# Reading a nanobody interface with HPr kinase

The target is HPr kinase from Alphaproteobacteria, possibly a single domain of it: MNEFQANGGSNGSHNGGAGNGADGGDGALRRELQIVNKRGLHARASAKFVMLAETFEADITVSRCGETVGGTSIMGLMMLAAAPGTSIEIAASGPQAQEAMEALSALVADRFGEGE

The starting nanobody, numbered sequentially along its chain: QVQLQESGGGLVQAGGSLRLSCAASGTTFPIYEMGWYRQAPGKEREFVATIGSRGRINYADSVKGRFTISRDNAKNTVYLQMNSLKPEDTAVYYCAVVFIIPDADLDINIYWGQGTQVTVSS

Modelled complex:
């Protein structure tokens, strides 16, 4: 039953008028990350995420359950309420999108440096 | 002691505009993030807009293109210009500020205003 479900193949011409993140956007890297630290995306974890994201020349957004917030807002990230065992999607675009994605992925995997 | 004073709320017809202000006092430490949040009756508080110390702005999708956030660092004041208001924008609007103390464990200090009512009639 599942012969070709890629829908449109390699058509990447939908650019949203130079906008970032629209419909999985032109140039936007996307990655789903599981929250693995005991306290989830609480205030300090969110702060560490934002402080790291701001060091890159990249536009970062974070999504969960259909809600999207800016990756440079501590309060926005906290309001996603991402608990341990749930996932977030990170979208990155801009000159340092790749570096930002790798660093943010590593931070999340490292339990935001919390040891648990 | 940090104190937040919101102003600018009120009753307005749909399609109208309001400008909210929130002045922070009682500190000389730089404010890392300033923002606006809202809570409609029976709902949880939701994000509206934030602006960071380096000028990074974030908007909720529901307000993009209608609301504009700005800050005046000399006055420690954040503003929310709300245009094209809809009945769904009716809520108590809260100002919040975030301080990050860069000690060994990053102390995150968050202060909330008392809220200002915005009511948009149809």
């Amino acid at each position: 039953m599942n012969e070709f479900q890629a829908n449109g193949g390699s058509n990447g011409s939908h650019n949203g008028g130079a906008g970032n993140g629209a419909d999985g956007g032109d140039g936007a890297l996307r990655r789903e990350l599981q929250i693995v630290n005991k306290r989830g995306l609480h205030a300090r974890a969110s702060a560490k995420f934002v402080m790291l994201a701001e060091t890159f020349e990249a536009d970062i957004t974070v999504s969960r359950c259909g809600e999207t917030v800016g990756g440079t807002s501590i309060m926005g990230l906290m309001m996603l309420a991402a608990a341990p065992g749930t996932s977030i999607e990170i979208a990155a675009s801009g000159p340092q999108a790749q570096e930002a994605m790798e660093a943010l992925s590593a931070l999340v995997a490292d339990r935001f440096g919390e040891g648990e | 002691q940090v104190q937040l004073q919101e102003s600018g709320g009120g009753l307005v017809q749909a399609g109208g505009s309001l400008r909210l202000s929130c002045a922070a006092s009682g500190t000389t430490f730089p404010i890392y993030e300033m923002g606006w949040y809202r809570q409609a009756p029976g709902k949880e508080r939701e994000f509206v807009a934030t602006i960071g110390s380096r000028g990074r702005i974030n908007y909720a999708d529901s307000v993009k293109g209608r609301f504009t956030i700005s800050r005046d660092n000399a006055k420690n004041t954040v503003y929310l210009q709300m245009n094209s208001l809809k009945p769904e924008d009716t809520a108590v609007y809260y100002c919040a500020v975030v301080f990050i103390i860069p000690d060994a464990d990053l102390d995150i200090n968050i202060y909330w205003g008392q809220g200002t009512q915005v009511t948009v009639s149809s």

All structures and effects on binding here are computed, reflecting how a structure prediction model judges the interface, and none is measured.

## The CDR3 base and the CDR2 edge

Problem: What does V98I, at the base of CDR3, do to the starting nanobody?

Solution: Predicted binding is about unchanged. Val98 rests against the target's Met75, and isoleucine also reaches Ile74, but the binder's Ile110 loses touch with Met75. The extra carbon seems merely to redistribute hydrophobic contact, and the starting design remains the current lead.

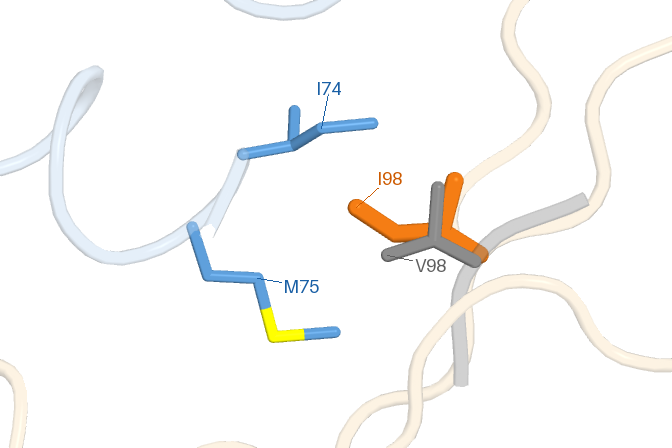
V98I beside target Ile74 and Met75, with the old side chain gray, the new one orange and target residues blue. In every panel, a dashed line is a polar contact in that particular model; the discussion ignores those that don't recur across predictions.

Problem: How does R56E, a charge reversal in CDR2, fare?

Solution: It is expected to hurt. Arg56 forms a salt bridge with the target's Asp59 and a hydrogen bond to the Ala58 backbone. Glutamate gives up both, and although it bonds to target Thr72 as the nanobody repositions, its negative charge lands near target Glu54. This acidic patch probably suits a positive donor better.

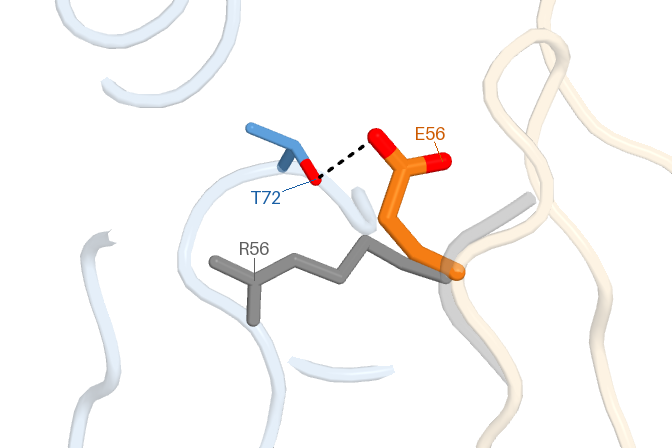
R56E near target Thr72, with the old binder overlaid on the new pose.

Problem: What happens when R56L in CDR2 is paired with V98W in CDR3?

Solution: The pair is predicted to diminish binding sharply, and the model cannot place the nanobody reliably. Leucine cannot make arginine's polar bonds, and tryptophan may crowd the target's Met75, but this mutant cannot separate the two effects.

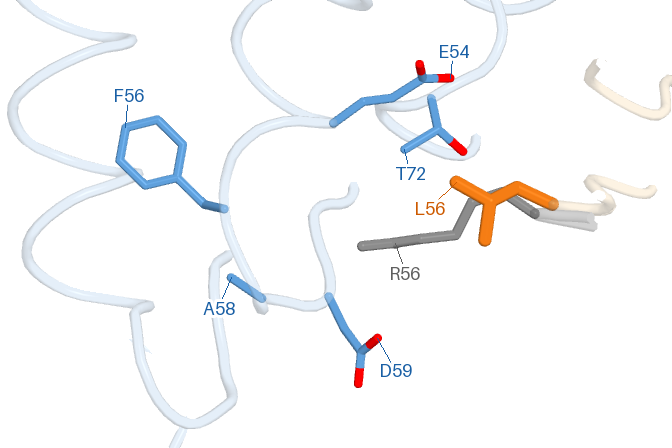
R56L with target Glu54, Phe56, Ala58, Asp59 and Thr72.

## The CDR3 tip and CDR1

Problem: What comes of L106F, near the tip of CDR3?

Solution: It is expected to make little difference. Leu106 lies along the target's Arg44 and Lys48. Phenylalanine extends that contact to Ala47 and Met51, and its backbone bonds to Arg44. Covering more of this helix brings no evident reward, so leucine stays.

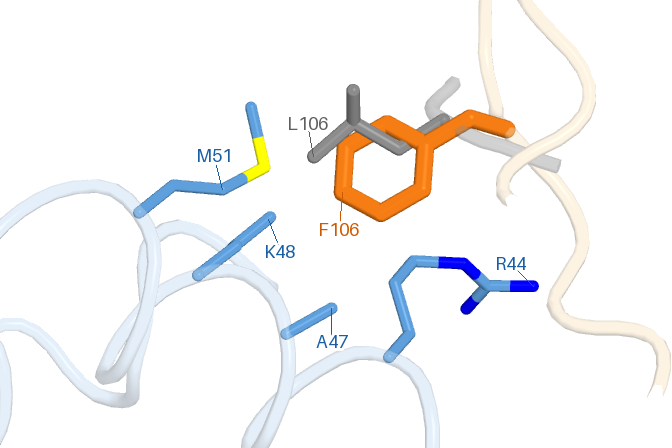
L106F against target Arg44, Ala47, Lys48 and Met51.

Problem: How does the nanobody respond to E33R in CDR1?

Solution: The replacement is expected to hurt badly, and no reliable binding arrangement emerges. Glu33 hydrogen bonds to the target's Ser73 and to the backbone of Ile74 and Met75, where a helix begins. Exposed backbone NH groups at a helix start welcome a negative acceptor, a role arginine cannot fill.

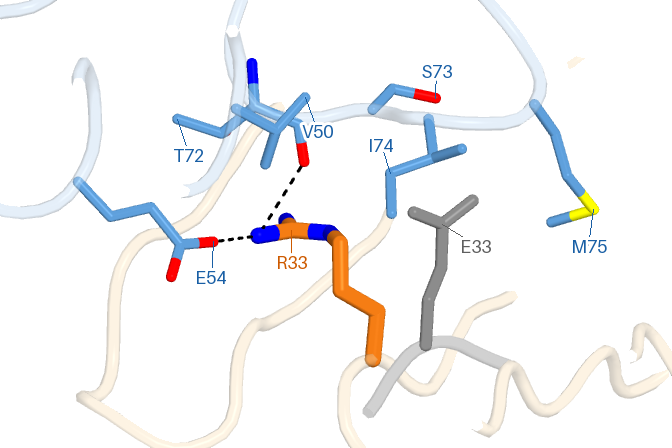
E33R with target Val50, Glu54, Thr72, Ser73, Ile74 and Met75.

Problem: What about the neutral replacement E33N?

Solution: This too is predicted to diminish binding severely, leaving the nanobody's placement uncertain. Asparagine can accept hydrogen bonds, but it is shorter than glutamate and uncharged. Polarity alone therefore seems insufficient to hold the start of the target's helix.

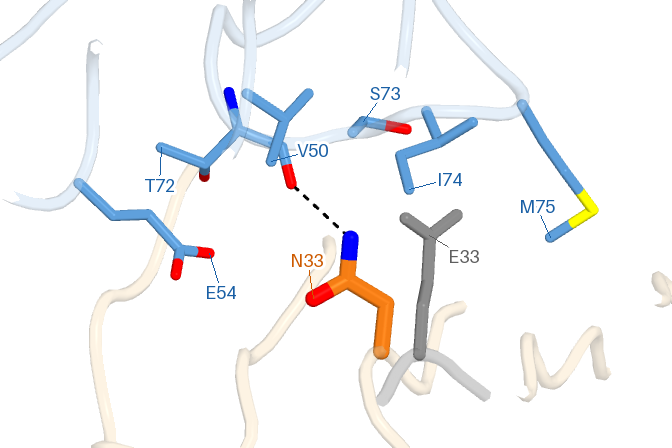
E33N with target Val50, Glu54, Thr72, Ser73, Ile74 and Met75.

Problem: Back in CDR3, what does L106M do?

Solution: Predicted binding holds level. Methionine keeps leucine's contacts with the target's Arg44 and Lys48, reaches Met51 and bonds to Arg44 through its backbone. The position appears to tolerate varied hydrophobic shapes, and the current lead is unchanged.

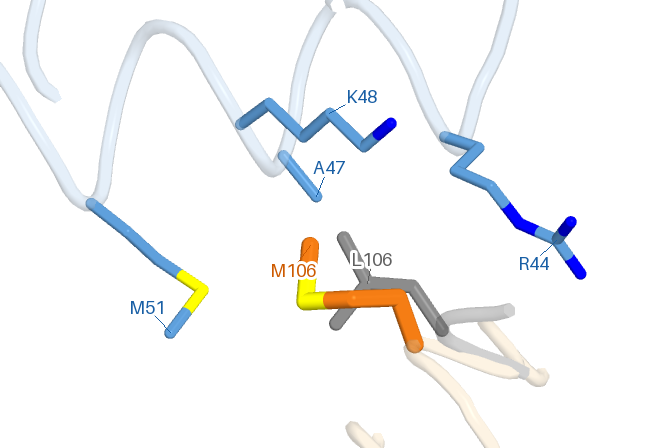
L106M near target Arg44, Ala47, Lys48 and Met51, with the old binder overlaid on the new pose.

## CDR2 and the flanks of CDR3

Problem: What follows when G52T adds a side chain in CDR2?

Solution: It is expected to help, and this mutant becomes the current lead. Gly52 has no lasting contact with the target, whereas threonine hydrogen bonds to Glu54 and nestles against Thr72. As the nanobody resettles, its Tyr32 bonds to the Thr72 backbone and its Arg54 forms a salt bridge with target Glu54. These gains plausibly outweigh the losses, which include the bond from binder Thr50 to target Ser73.

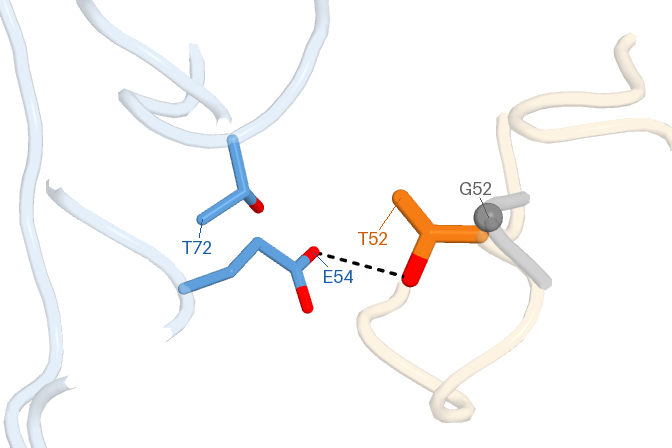
G52T with target Glu54 and Thr72.

Problem: With Thr52 in place, how do N58F in CDR2 and I108V in CDR3 fare together?

Solution: They are predicted to boost binding, and both join the current lead. Asn58 by now only grazes the target's Gly70 and Ser73, while phenylalanine lies across the strand formed by Thr68, Val69 and Gly70. Valine keeps Ile108's contact with target Ala43 but withdraws from Ala47 and Ile74. A flat ring suits a strand left open by glycine, though neither replacement is tested alone, so neither can take the credit.

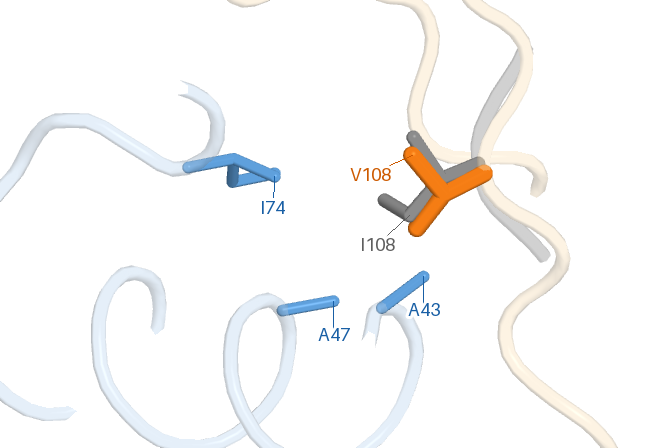
I108V beside target Ala43, Ala47 and Ile74.

Problem: What is the effect of R56S on this current lead?

Solution: Binding is predicted to diminish. Here Arg56 hydrogen bonds to the backbone of the target's Glu54, Phe56 and Ala58 and leans on Thr72. Serine just brushes Thr72, and the nanobody moves. It is probably too short to reach the carbonyls at the end of that helix.

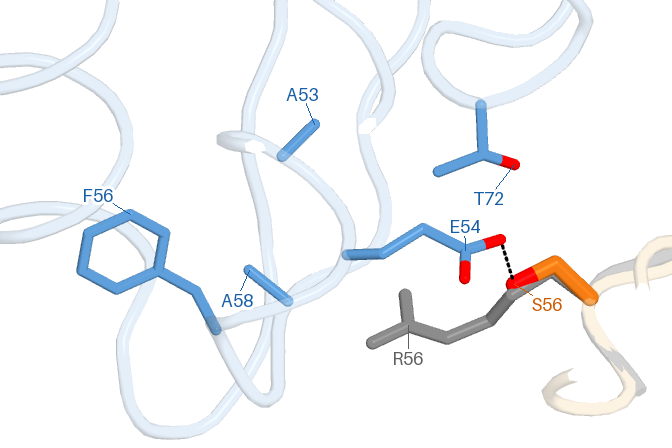
R56S with target Ala53, Glu54, Phe56, Ala58 and Thr72.

Problem: How does P102I, in the middle of CDR3, turn out?

Solution: It is expected to be roughly neutral. Pro102 does not consistently touch the target. Isoleucine meets target Met51, and the binder's Leu106 gains a backbone bond to target Arg44. The contacts do not explain why this brings no benefit, and proline is retained.

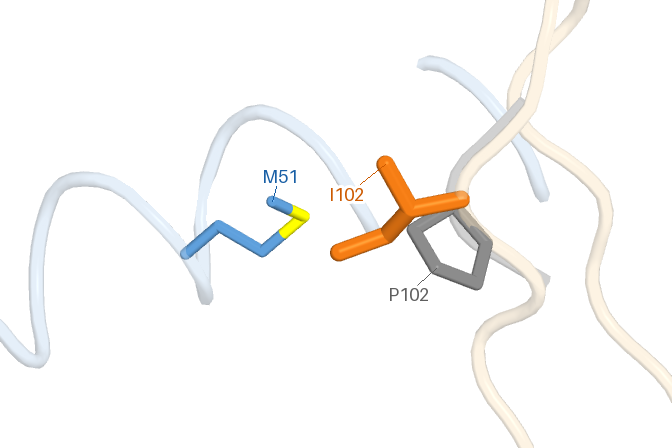
P102I next to target Met51.

Problem: What does the aromatic replacement V108Y do in CDR3?

Solution: It is expected to hurt. Tyrosine reaches beyond valine's partner, target Ala43, to Ala47 and Ile74, but the nanobody sits differently. Its Thr52 leaves target Thr72, while its Arg54 and Arg56 lose bonds to the backbone of target Glu54 and Ala58, respectively. Bulk here may disturb the fit elsewhere.

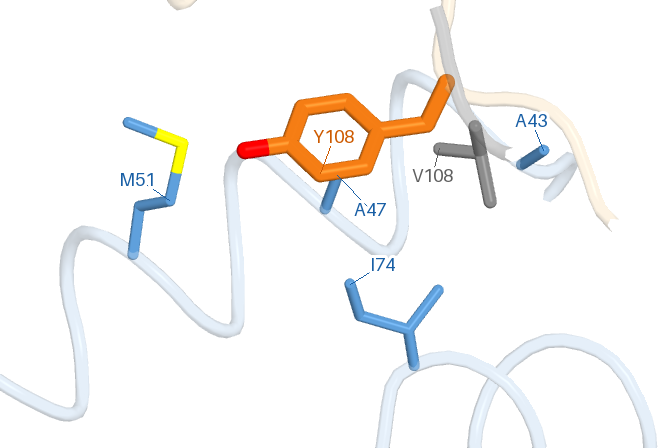
V108Y with target Ala43, Ala47, Met51 and Ile74.

Problem: And V108W, at the same position?

Solution: Tryptophan is also predicted to diminish binding. It bonds to the target's Ala43 backbone and adds contact with Ala47, Ile74 and Met78, yet the binder's Trp112 parts from target Met75. The two aromatic mutants suggest that a large ring fits poorly here despite touching more surface, so valine stays.

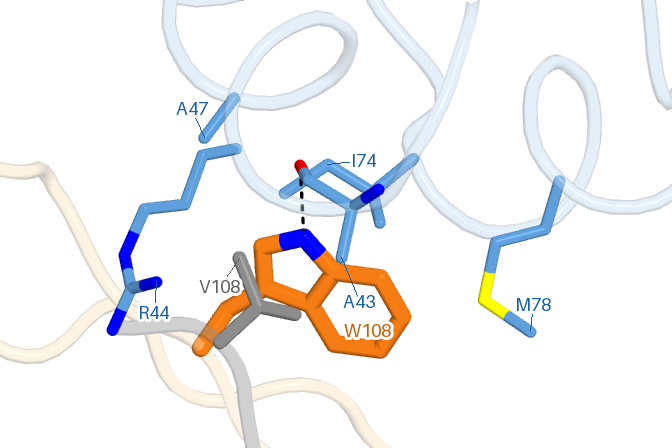
V108W among target Ala43, Arg44, Ala47, Ile74 and Met78.

## Around the target's Thr72 to Met75

Problem: What does V98M bring to the base of CDR3?

Solution: The replacement is expected to hurt. Methionine meets the same target residues that valine does in the current lead, Ile74 and Met75, but the binder's Trp112 again loses Met75. A new salt bridge from binder Arg56 to target Glu54 does not compensate. Since isoleucine is tolerated, the site may prefer a compact, branched side chain.

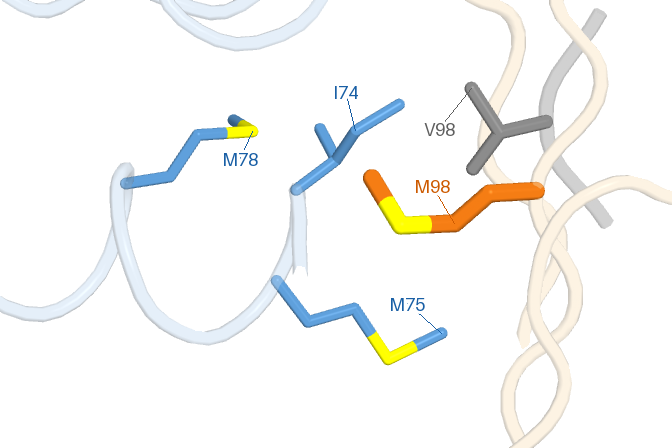
V98M beside target Ile74, Met75 and Met78.

Problem: How does Y32L in CDR1 fare?

Solution: It is predicted to diminish binding. Tyr32 lies against the target's Val50, Glu54 and Ile74 and hydrogen bonds to Glu54 and the Thr72 backbone. Leucine keeps none of this, and the binder's Thr52, Arg54 and Ile100 lose contacts too. The site probably needs tyrosine's combination of ring and hydroxyl.

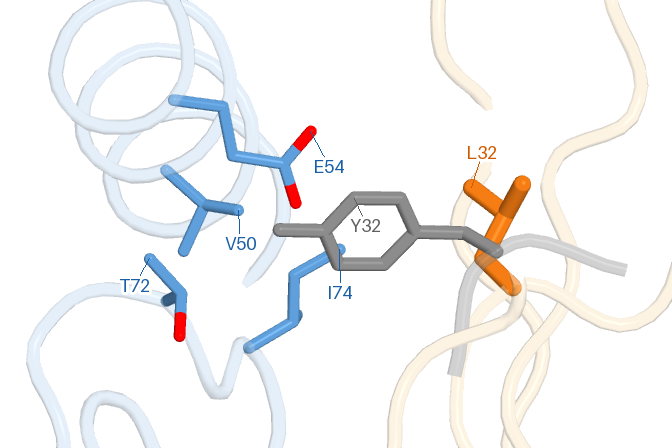
Y32L with target Val50, Glu54, Thr72 and Ile74.

Problem: What happens when E33A trims the neighboring residue?

Solution: It is expected to hurt greatly, and the model finds no dependable placement. Alanine cannot make glutamate's bonds to the target's Ser73 or the Ile74 and Met75 backbone. Because it adds no bulk, the missing carboxylate is the likeliest explanation shared with the arginine and asparagine mutants.

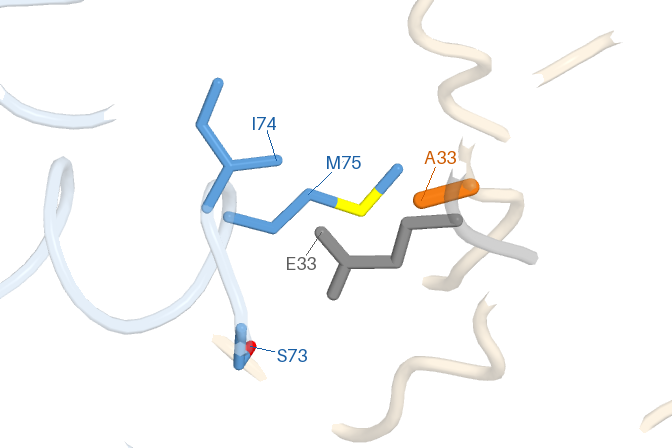
E33A facing target Ser73, Ile74 and Met75.

Problem: Returning to CDR2, what does R56T do?

Solution: Threonine is predicted to diminish binding. It only skims the target's Thr72 and makes none of arginine's bonds to the target backbone, while binder Thr52 also slips off Thr72. As with serine, a short hydroxyl side chain seems to lack the reach.

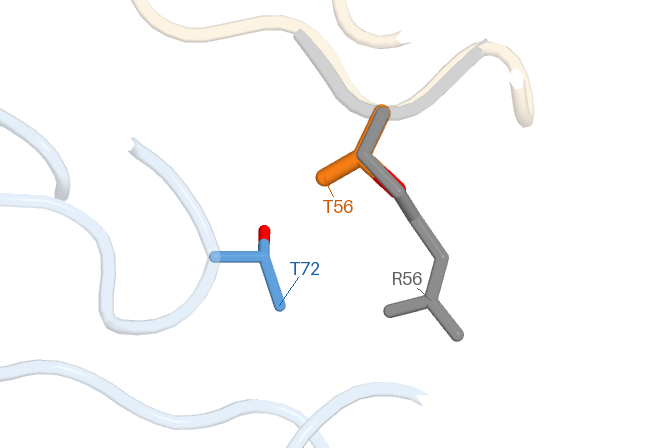
R56T near target Thr72, with the old binder overlaid on the new pose.

Problem: What results from combining R56S with I57T in CDR2?

Solution: The combination is expected to hurt. Ser56 again makes only glancing contact with the target's Thr72, and position 57 stays clear of the target with either side chain. Binder Thr52 and Ile110 also lose contacts. Since R56S is unfavorable alone, the loss of arginine could account for the result.

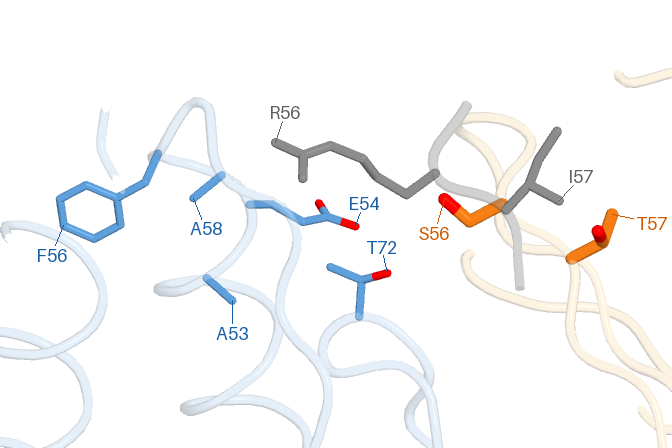
R56S and I57T with target Ala53, Glu54, Phe56, Ala58 and Thr72.

## What this target wants

The best design overall carries G52T, N58F and I108V. It is predicted to bind far better than the start, with moderate confidence in the modelled interface.

Its sequence is: QVQLQESGGGLVQAGGSLRLSCAASGTTFPIYEMGWYRQAPGKEREFVATITSRGRIFYADSVKGRFTISRDNAKNTVYLQMNSLKPEDTAVYYCAVVFIIPDADLDVNIYWGQGTQVTVSS

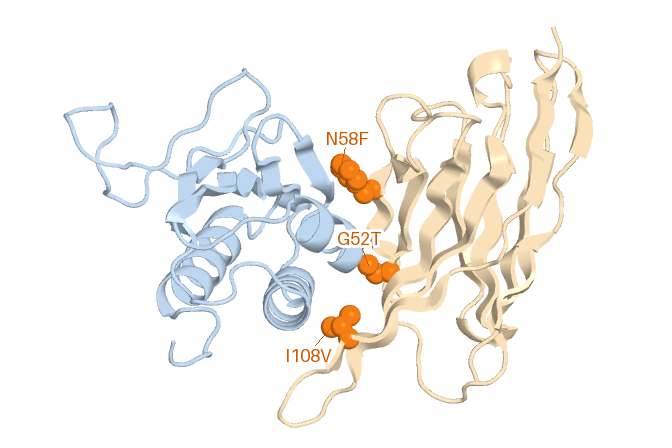
The final complex, with the target pale blue, the binder pale orange and side chains that differ from the start as orange spheres.

Above all, the predictions favor glutamate at binder position 33, capping the target helix that begins at Ile74 and Met75. Around the target's Glu54 and Thr72, they favor a polar network: Tyr32 with its ring and hydroxyl, a small hydrogen-bonding threonine at 52, and a long, positive Arg56 reaching backbone carbonyls. Phe58 over the target's strand and Val108 against its Ala43 are favored as a pair.

The target's Ile74, Met75, Met78 and Met79 form a greasy patch, covered by the binder's Tyr37, Val98, Ile100, Ile110 and Trp112. Valine or isoleucine appears to suit position 98, while 102 and 106 accept other hydrophobic residues without predicted gain.

The predictions argue against replacing Glu33 or Tyr32, putting short or acidic residues at 56, and using methionine at 98 or large aromatics at 108. Extra contact seems to be worth little here when it unsettles the interactions already in place.